Engineering a nanobody against a DUF600 family protein

The target is a DUF600 family protein from Gammaproteobacteria: MSDQALYQKIGQLLVDAGPSNAREIVVRAELFSEGDGGKYEFDYIDNGGVLDWFTPDGRAVGDLTELLVQLRDYFLINDLTAGKGAWSGCEISLAVDKMKLGIKFNYDE

The starting nanobody, numbered sequentially along its chain, is: EVQLVESGGGLVQPGGSLTLSCAASGFTISDRSMAWYRQAPGKKRELVAGITSEGITNYMDSVKGRFTISRDNAKNSVYLQMNSLRAEDTAVYYCATDDEPFVIFLPNTDDLLWGQGTLVTVSS

In silico complex, binder last:
């Protein structure tokens, strides 16, 4: 799967999994070293600017983990980590109405 | 005044190469993500390639391996090296940016700053 396809699927998954009134979605993810799961926090800002949290269904979390593992493998295969090794997690933000995806990668050991 | 100006387009034969340039003025690109989009007649604008302020790149499937996006912050410019050009690459190519530093551009990302475009024609 290409890098653009991975990012597009991540963005669309968050739109589908998030509350229907979400204006912005924020995900903090820490991937397990085995690549079989992760630790997640899901937050959103509603149309009125109010911050809250949500719990997507387990299938959406599983699908997100698969996409993030594929993205991490893509970074390693394409030497995109600037010598830092595999990233361990990320913070994802999505402005839903404009489809502005932001990702900050974490390289904690 | 804030603007992006593309250059380097032209007529090229299939299999040929071109380098597109995008010069930014009125702001610095060093803390911004940059992208190249293209639009062929009668089609929606599509995301060709993106590059973050940290140098993380992404490409559409049909150009991966043939096109390379790069940035030169000292020259306040972003480039698209296009190799092995095909007729389907014929389009107006646009440089785009956003004011947020970690943006990953998607094909449907809205509310961007755009250049005026440069025409690339691939024809024998």

All structures and binding changes here are computed, not measured, and reflect how a structure prediction model rates each variant's interface.

1. The first design makes I104L/L106R in the binder's CDR3 loop, and predicted affinity falls sharply. In the starting sequence, binder I104 lies against target Y7, L101 and I103, while binder L106 touches target Y7, Q8, M99 and L101. The model cannot place the variant reliably. Reshaping one hydrophobic side chain and charging another may disturb this packing, but their effects cannot be separated. The start remains the parent sequence.

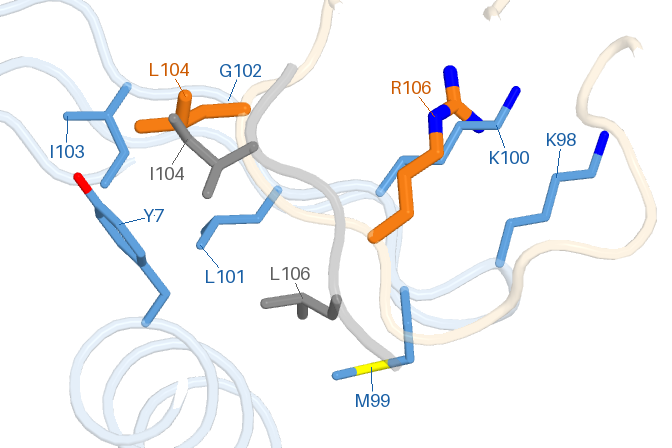
I104L/L106R is overlaid on the parent pose near target Y7 and K98 to I103, with old side chains gray, new ones orange and target residues blue. Only one of the repeated predictions is pictured each time, with dashes for its possible hydrogen bonds; the description keeps to bonds found in a majority of the models.

2. With I104F alone, the nanobody is much less likely to bind, by the model. Isoleucine fits against target Y7, L101 and I103, with a backbone hydrogen bond to L101. The variant has no dependable pose, perhaps because a rigid ring is too bulky here.

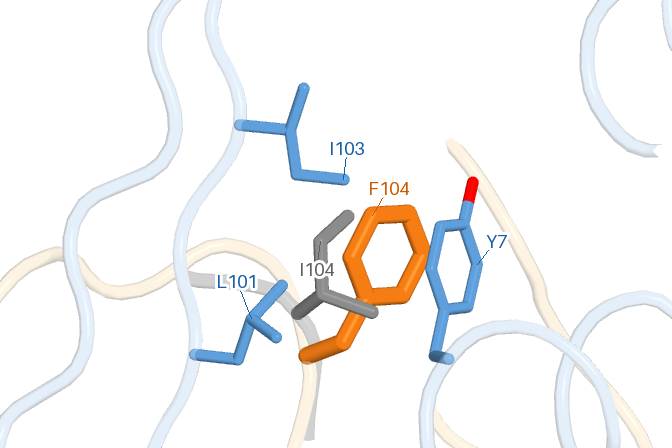
I104F is shown with target Y7, L101 and I103.

3. Pairing CDR2 and CDR3 edits in T57Q/F102V lowers predicted affinity steeply. Binder T57 only grazes target D3 and L80, whereas binder F102 pairs its backbone with target I103. Valine could in principle keep that bond, and without a trustworthy structure the cause stays open.

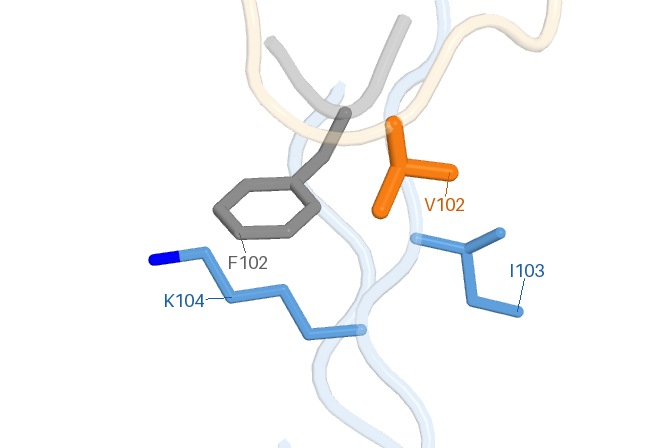
F102V appears beside target I103 and K104.

4. The next design carries F102H/L106R, and predicted affinity rises. Binder H102 keeps the backbone bond to target I103 and adds packing against target K104. Binder R106 leaves the leucine's patch to lie along target K100, close to the like charges of K100 and K98. Binder F105 now packs against target Y7 and Q8 and bonds to the backbone of target L101, although binder L47, D98 and P107 lose contacts. The gain may come from this rearrangement of the loop. This design becomes the parent sequence.

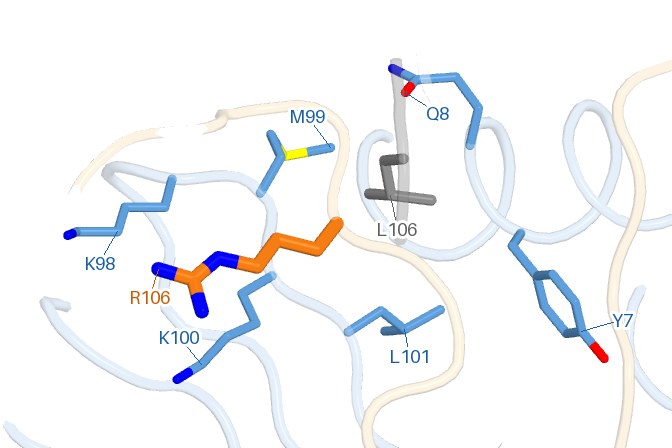
L106R is shown among target Y7, Q8 and K98 to L101.

5. I104L/F105W/P107L raises predicted affinity further. Binder L104 gives up packing on target L101 but retains its backbone bond there and its contacts with target Y7, I103 and F105. The larger binder W105 keeps target Y7 and Q8 and trades Q4 for M99 and L101. Binder L107, which has the amide hydrogen that proline lacks, bonds to the backbone of target K98 and M99. Longer backbone pairing and broader ring packing plausibly both help, and all three edits are carried forward.

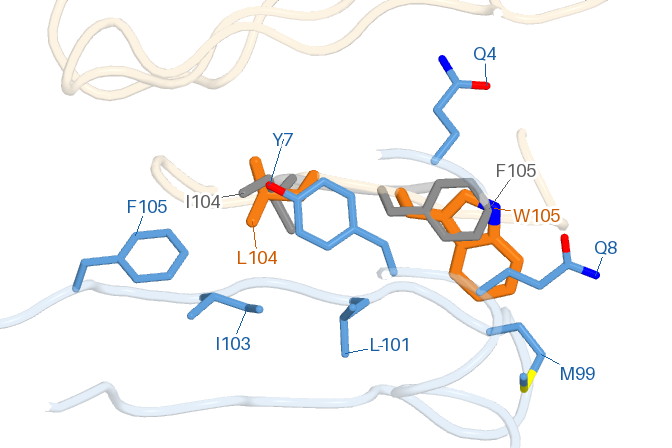
I104L/F105W is drawn with target Q4, Y7, Q8, M99, L101, I103 and F105.

6. H102N leaves predicted affinity essentially unchanged. Asparagine preserves the backbone bond to target I103 but loses histidine's packing on target I103 and K104, while binder L47 and N58 pick up target Q4. The lost packing seems either dispensable or compensated. The parent sequence keeps histidine.

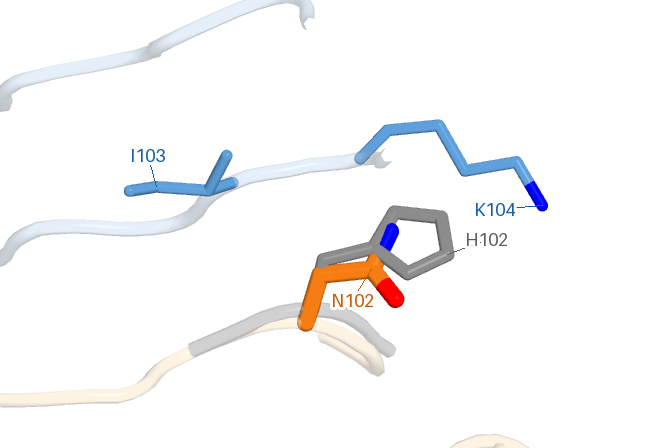
H102N sits next to target I103 and K104.

7. After E100P in CDR3, the model finds binding far less likely. Binder E100 forms a salt bridge with target K100, and the variant finds no convincing placement. Proline both removes the charge and constrains the backbone, so either change could be responsible.

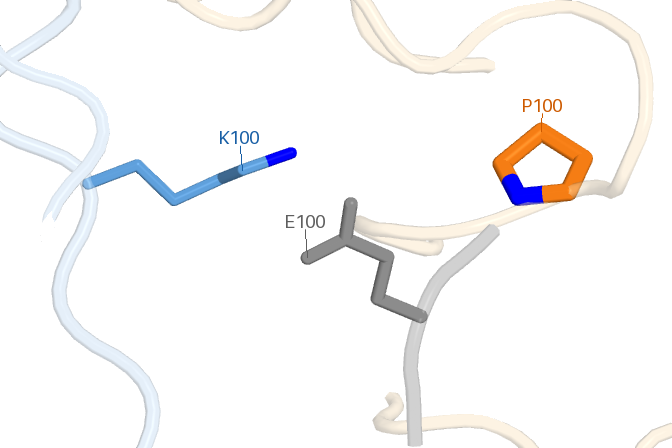
E100P is superimposed on the parent pose beside target K100.

8. V103Q/W105I brings a large fall in predicted affinity. Binder V103 rests on target K100, and binder W105 spans target Y7, Q8, M99 and L101. The new contacts are uncertain. Isoleucine probably cannot cover the same surface as tryptophan, though the polar glutamine may also contribute.

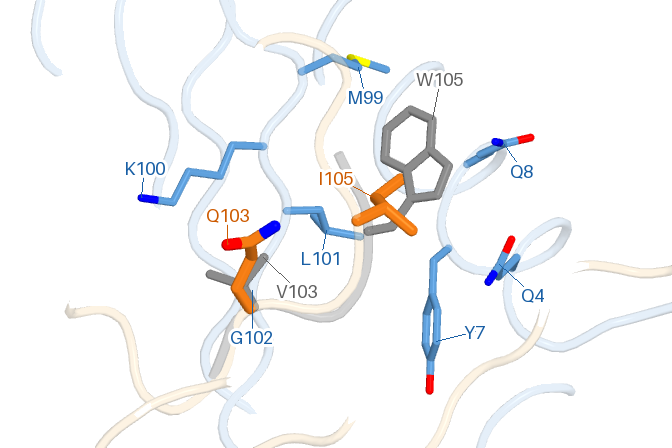
V103Q/W105I is shown with target Q4, Y7, Q8 and M99 to G102.

9. The design with L104Y/R106S is much less likely to bind, by the model, and its position on the target is unresolved. Tyrosine may crowd the leucine's site between target Y7, I103 and F105, echoing design 2. Serine also shortens the side chain lying along target K100, so neither edit can take all the blame.

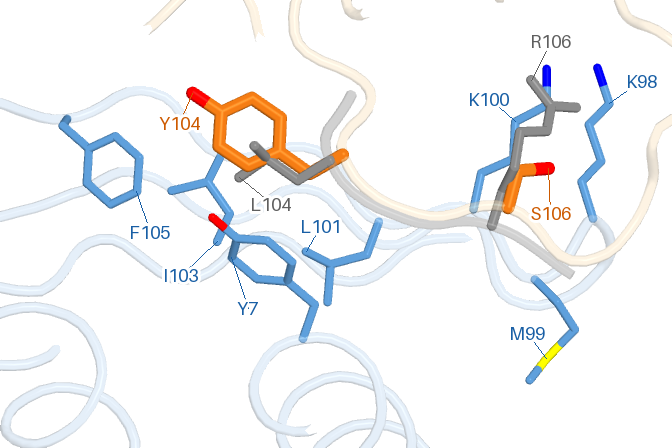
L104Y/R106S appears with target Y7, K98 to L101, I103 and F105.

10. With D111P, late in CDR3, predicted affinity drops steeply. Binder D111 touches target K98 and forms a salt bridge with it. No reliable complex emerges for proline, which may cost both that attraction and the loop's preferred shape.

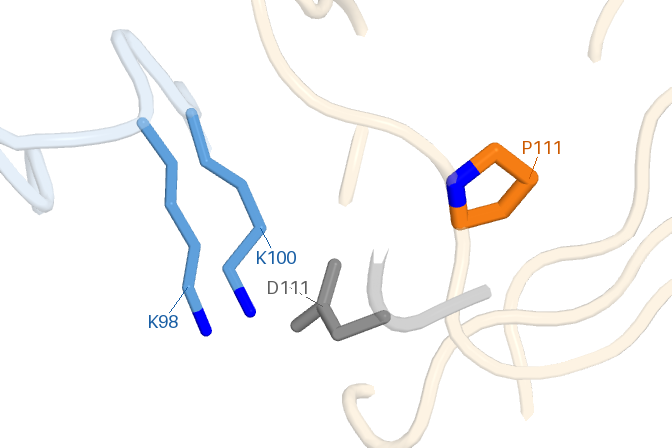
D111P is laid onto the parent pose near target K98 and K100.

11. E100Q/V103I makes binding more likely, by the model. Binder Q100 gives up the salt bridge and only brushes target K100, while binder I103 packs on that lysine as valine does. Binder D111 gains a salt bridge to target K100, and the backbone of binder L104 bonds to target Q4, although binder Y59, D61 and L107 lose hydrogen bonds. The charge at binder position 100 is thus dispensable here, which suggests that backbone constraint matters in design 7. Both edits enter the parent sequence.

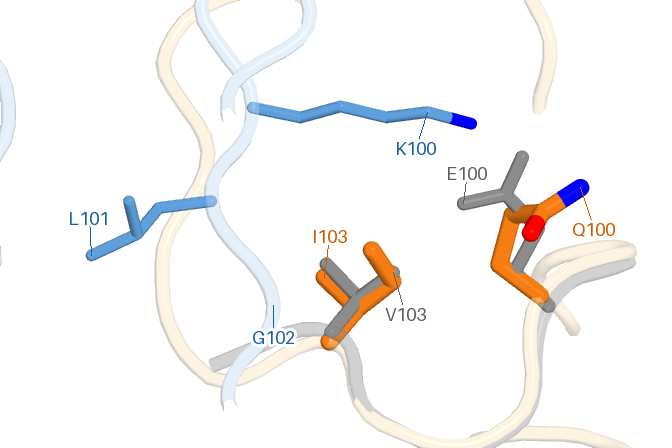
E100Q/V103I is drawn beside target K100, L101 and G102.

12. For R106H/N108E, predicted affinity falls a long way. Binder R106 packs on target K100 despite their like charges, and binder N108 scarcely reaches target K98 and M99. Charge alone would seem to favor these edits near two lysines, yet the model settles on no clear pose. The contacts do not readily explain the loss.

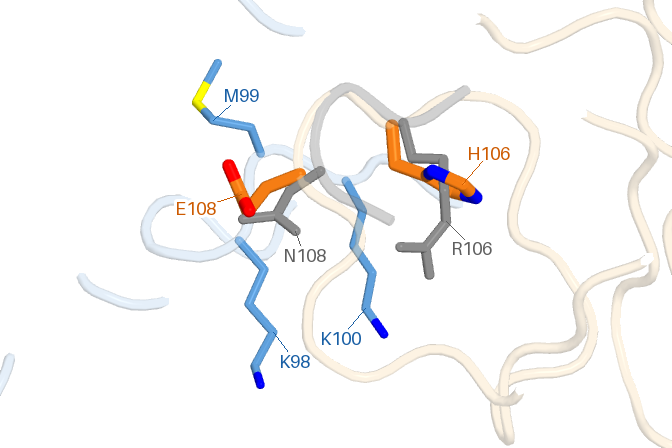
R106H/N108E is shown near target K98, M99 and K100.

13. The triple edit H102Q/I103W/W105V greatly reduces predicted affinity. In the parent sequence, these residues line the target strand from K100 to K104, with binder W105 also reaching helix residues Y7 and Q8 on the target. The variant cannot be placed with confidence. Added bulk at binder position 103 and lost bulk at 105 are both plausible causes, but neither is isolated.

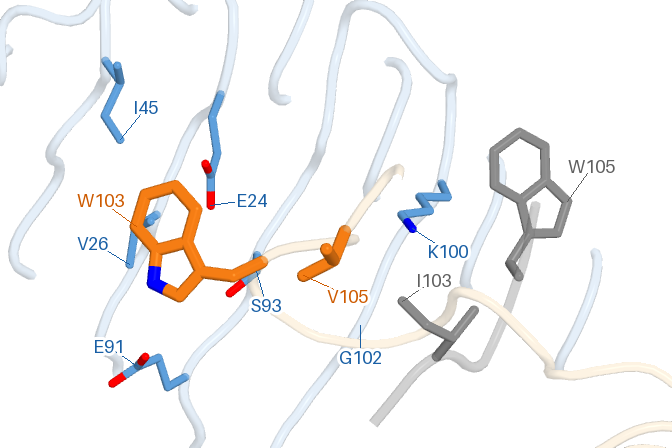
I103W/W105V is overlaid on the parent pose with target E24, V26, I45, E91, S93, K100 and G102.

14. With L104V/R106S, the model rates binding as far less likely. Binder V104 keeps the backbone bond to target L101 and packs on target Y7, L101 and I103, but loses target F105 and the bond to Q4. Binder S106 still touches target K100, while binder D99 loses its salt bridge to that lysine. Valine may be too short for the site, and removing the arginine's repulsion does not rescue the design.

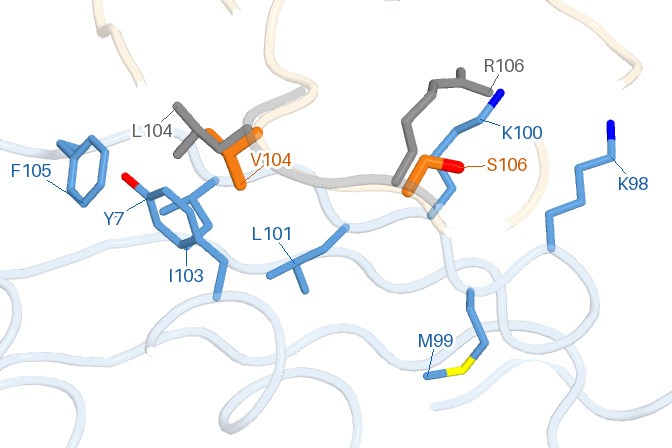
L104V/R106S is drawn among target Y7, K98 to L101, I103 and F105.

15. E54D shortens an acidic side chain in CDR2, and predicted affinity rises. Binder E54 makes only glancing contact with target K104 and F105, and D54 makes no consistent contact at all. Elsewhere, binder W105 loses its packing on target M99. These contacts do not account for the gain. The edit joins the parent sequence.

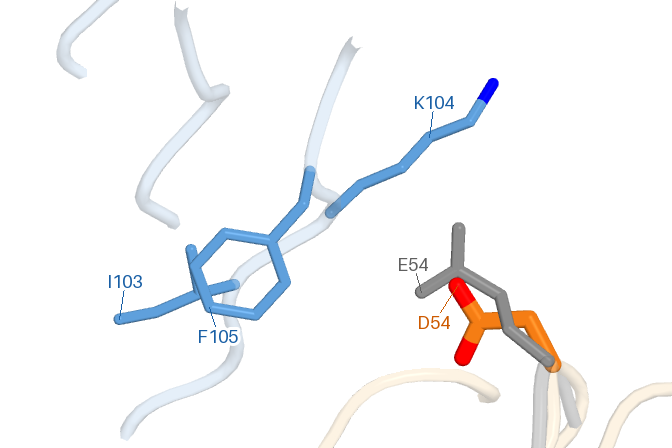
E54D appears with target I103, K104 and F105.

16. W105E sends predicted affinity sharply down. Tryptophan covers target Y7, Q8, K100 and L101, whereas the glutamate variant has no credible pose. A smaller, charged side chain is probably a poor substitute for that broad ring, even with a lysine nearby.

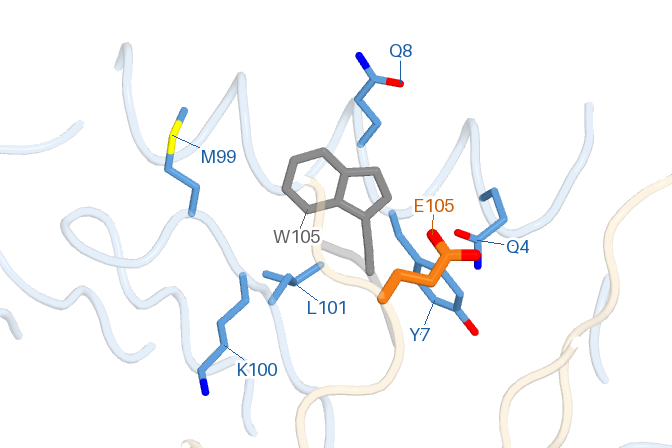
W105E is set on the parent pose beside target Q4, Y7, Q8 and M99 to L101.

17. H102F restores the starting residue, and the design is much less likely to bind, by the model. Phenylalanine still packs on target I103 and K104, but the backbone bond to I103 disappears, and binder W105 loses contact with target K100. Since asparagine keeps the bond and is tolerated, pairing appears to matter more here than packing. Phenylalanine does make that bond in the starting design, so its effect seems to depend on the surrounding loop.

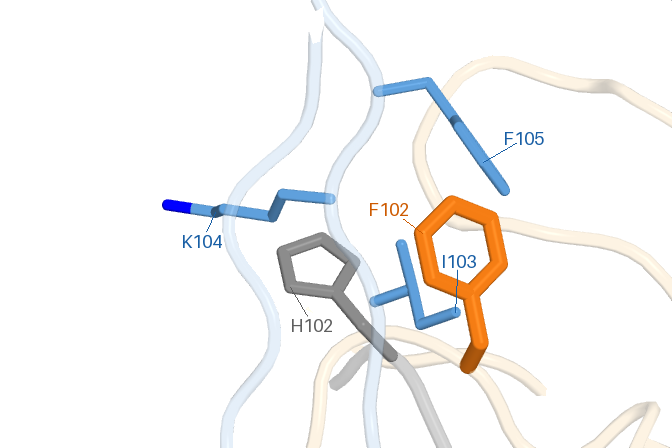
H102F is shown against target I103, K104 and F105.

18. With W105M, predicted affinity again falls heavily. The tryptophan's contacts with target Y7, Q8, K100 and L101 give way to an uncertain complex. Methionine is hydrophobic but slender and flexible, so hydrophobicity alone appears insufficient.

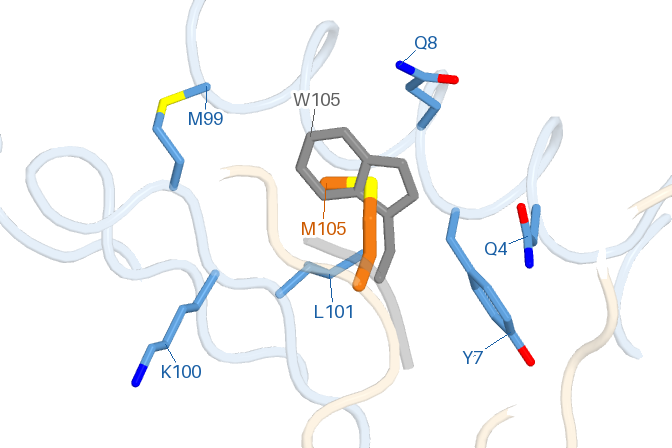
W105M is drawn with target Q4, Y7, Q8 and M99 to L101.

19. L104I/W105F returns both positions to their starting residues, and the model finds binding far less likely. Binder L104 and W105 together bridge the target's helix and strand, and the variant has no reliable placement. The same isoleucine and phenylalanine are accommodated in design 4, so the intervening edits may have changed what fits.

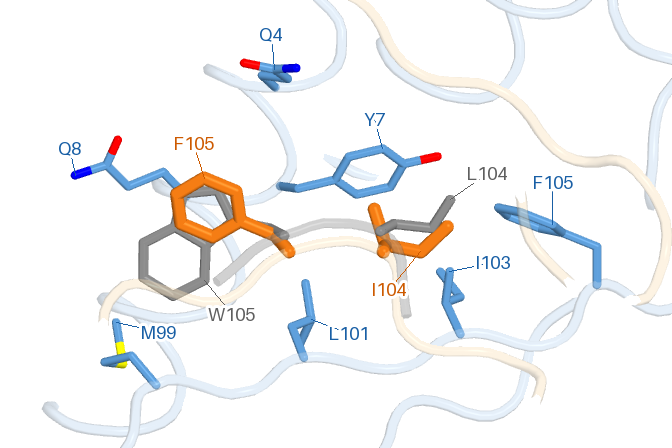
L104I/W105F appears among target Q4, Y7, Q8, M99, L101, I103 and F105.

The best overall is design 15, which carries E54D/E100Q/F102H/V103I/I104L/F105W/L106R/P107L. Its interface is modelled with confidence, and its predicted affinity is far above that of the start.

Its sequence is: EVQLVESGGGLVQPGGSLTLSCAASGFTISDRSMAWYRQAPGKKRELVAGITSDGITNYMDSVKGRFTISRDNAKNSVYLQMNSLRAEDTAVYYCATDDQPHILWRLNTDDLLWGQGTLVTVSS

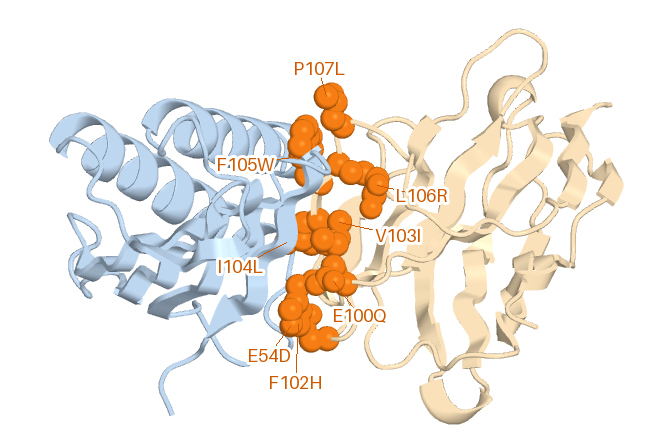
The final complex shows the target in pale blue and the binder in pale orange, with side chains that differ from the start as orange spheres.

Against this target, the predictions favor a CDR3 that pairs its backbone with target M99, L101 and I103, through binder positions 102, 104, 105 and 107. In the final loop, they favor leucine at 104 against target Y7, I103 and F105, and tryptophan at 105 across target Y7, Q8, K100 and L101. Binder position 102 suits histidine or asparagine, both of which preserve the pairing, and leucine at 107 extends it.

Around target K100, the favored design combines packing from binder I103 and R106 with salt bridges from binder D98, D99 and D111, although these contributions are not individually established. Outside CDR3, hydrophobic binder I56 rests on target F75 and F105, binder K64 hydrogen bonds to target Y74, and aspartate is preferred to glutamate at binder position 54 for no evident structural reason.

The predictions disfavor proline at binder position 100 or 111, an aromatic ring at 104, a nonaromatic side chain at 105, and a return to phenylalanine at 102. Valine at 104 and replacements for R106 also merit caution, though they appear only alongside other edits.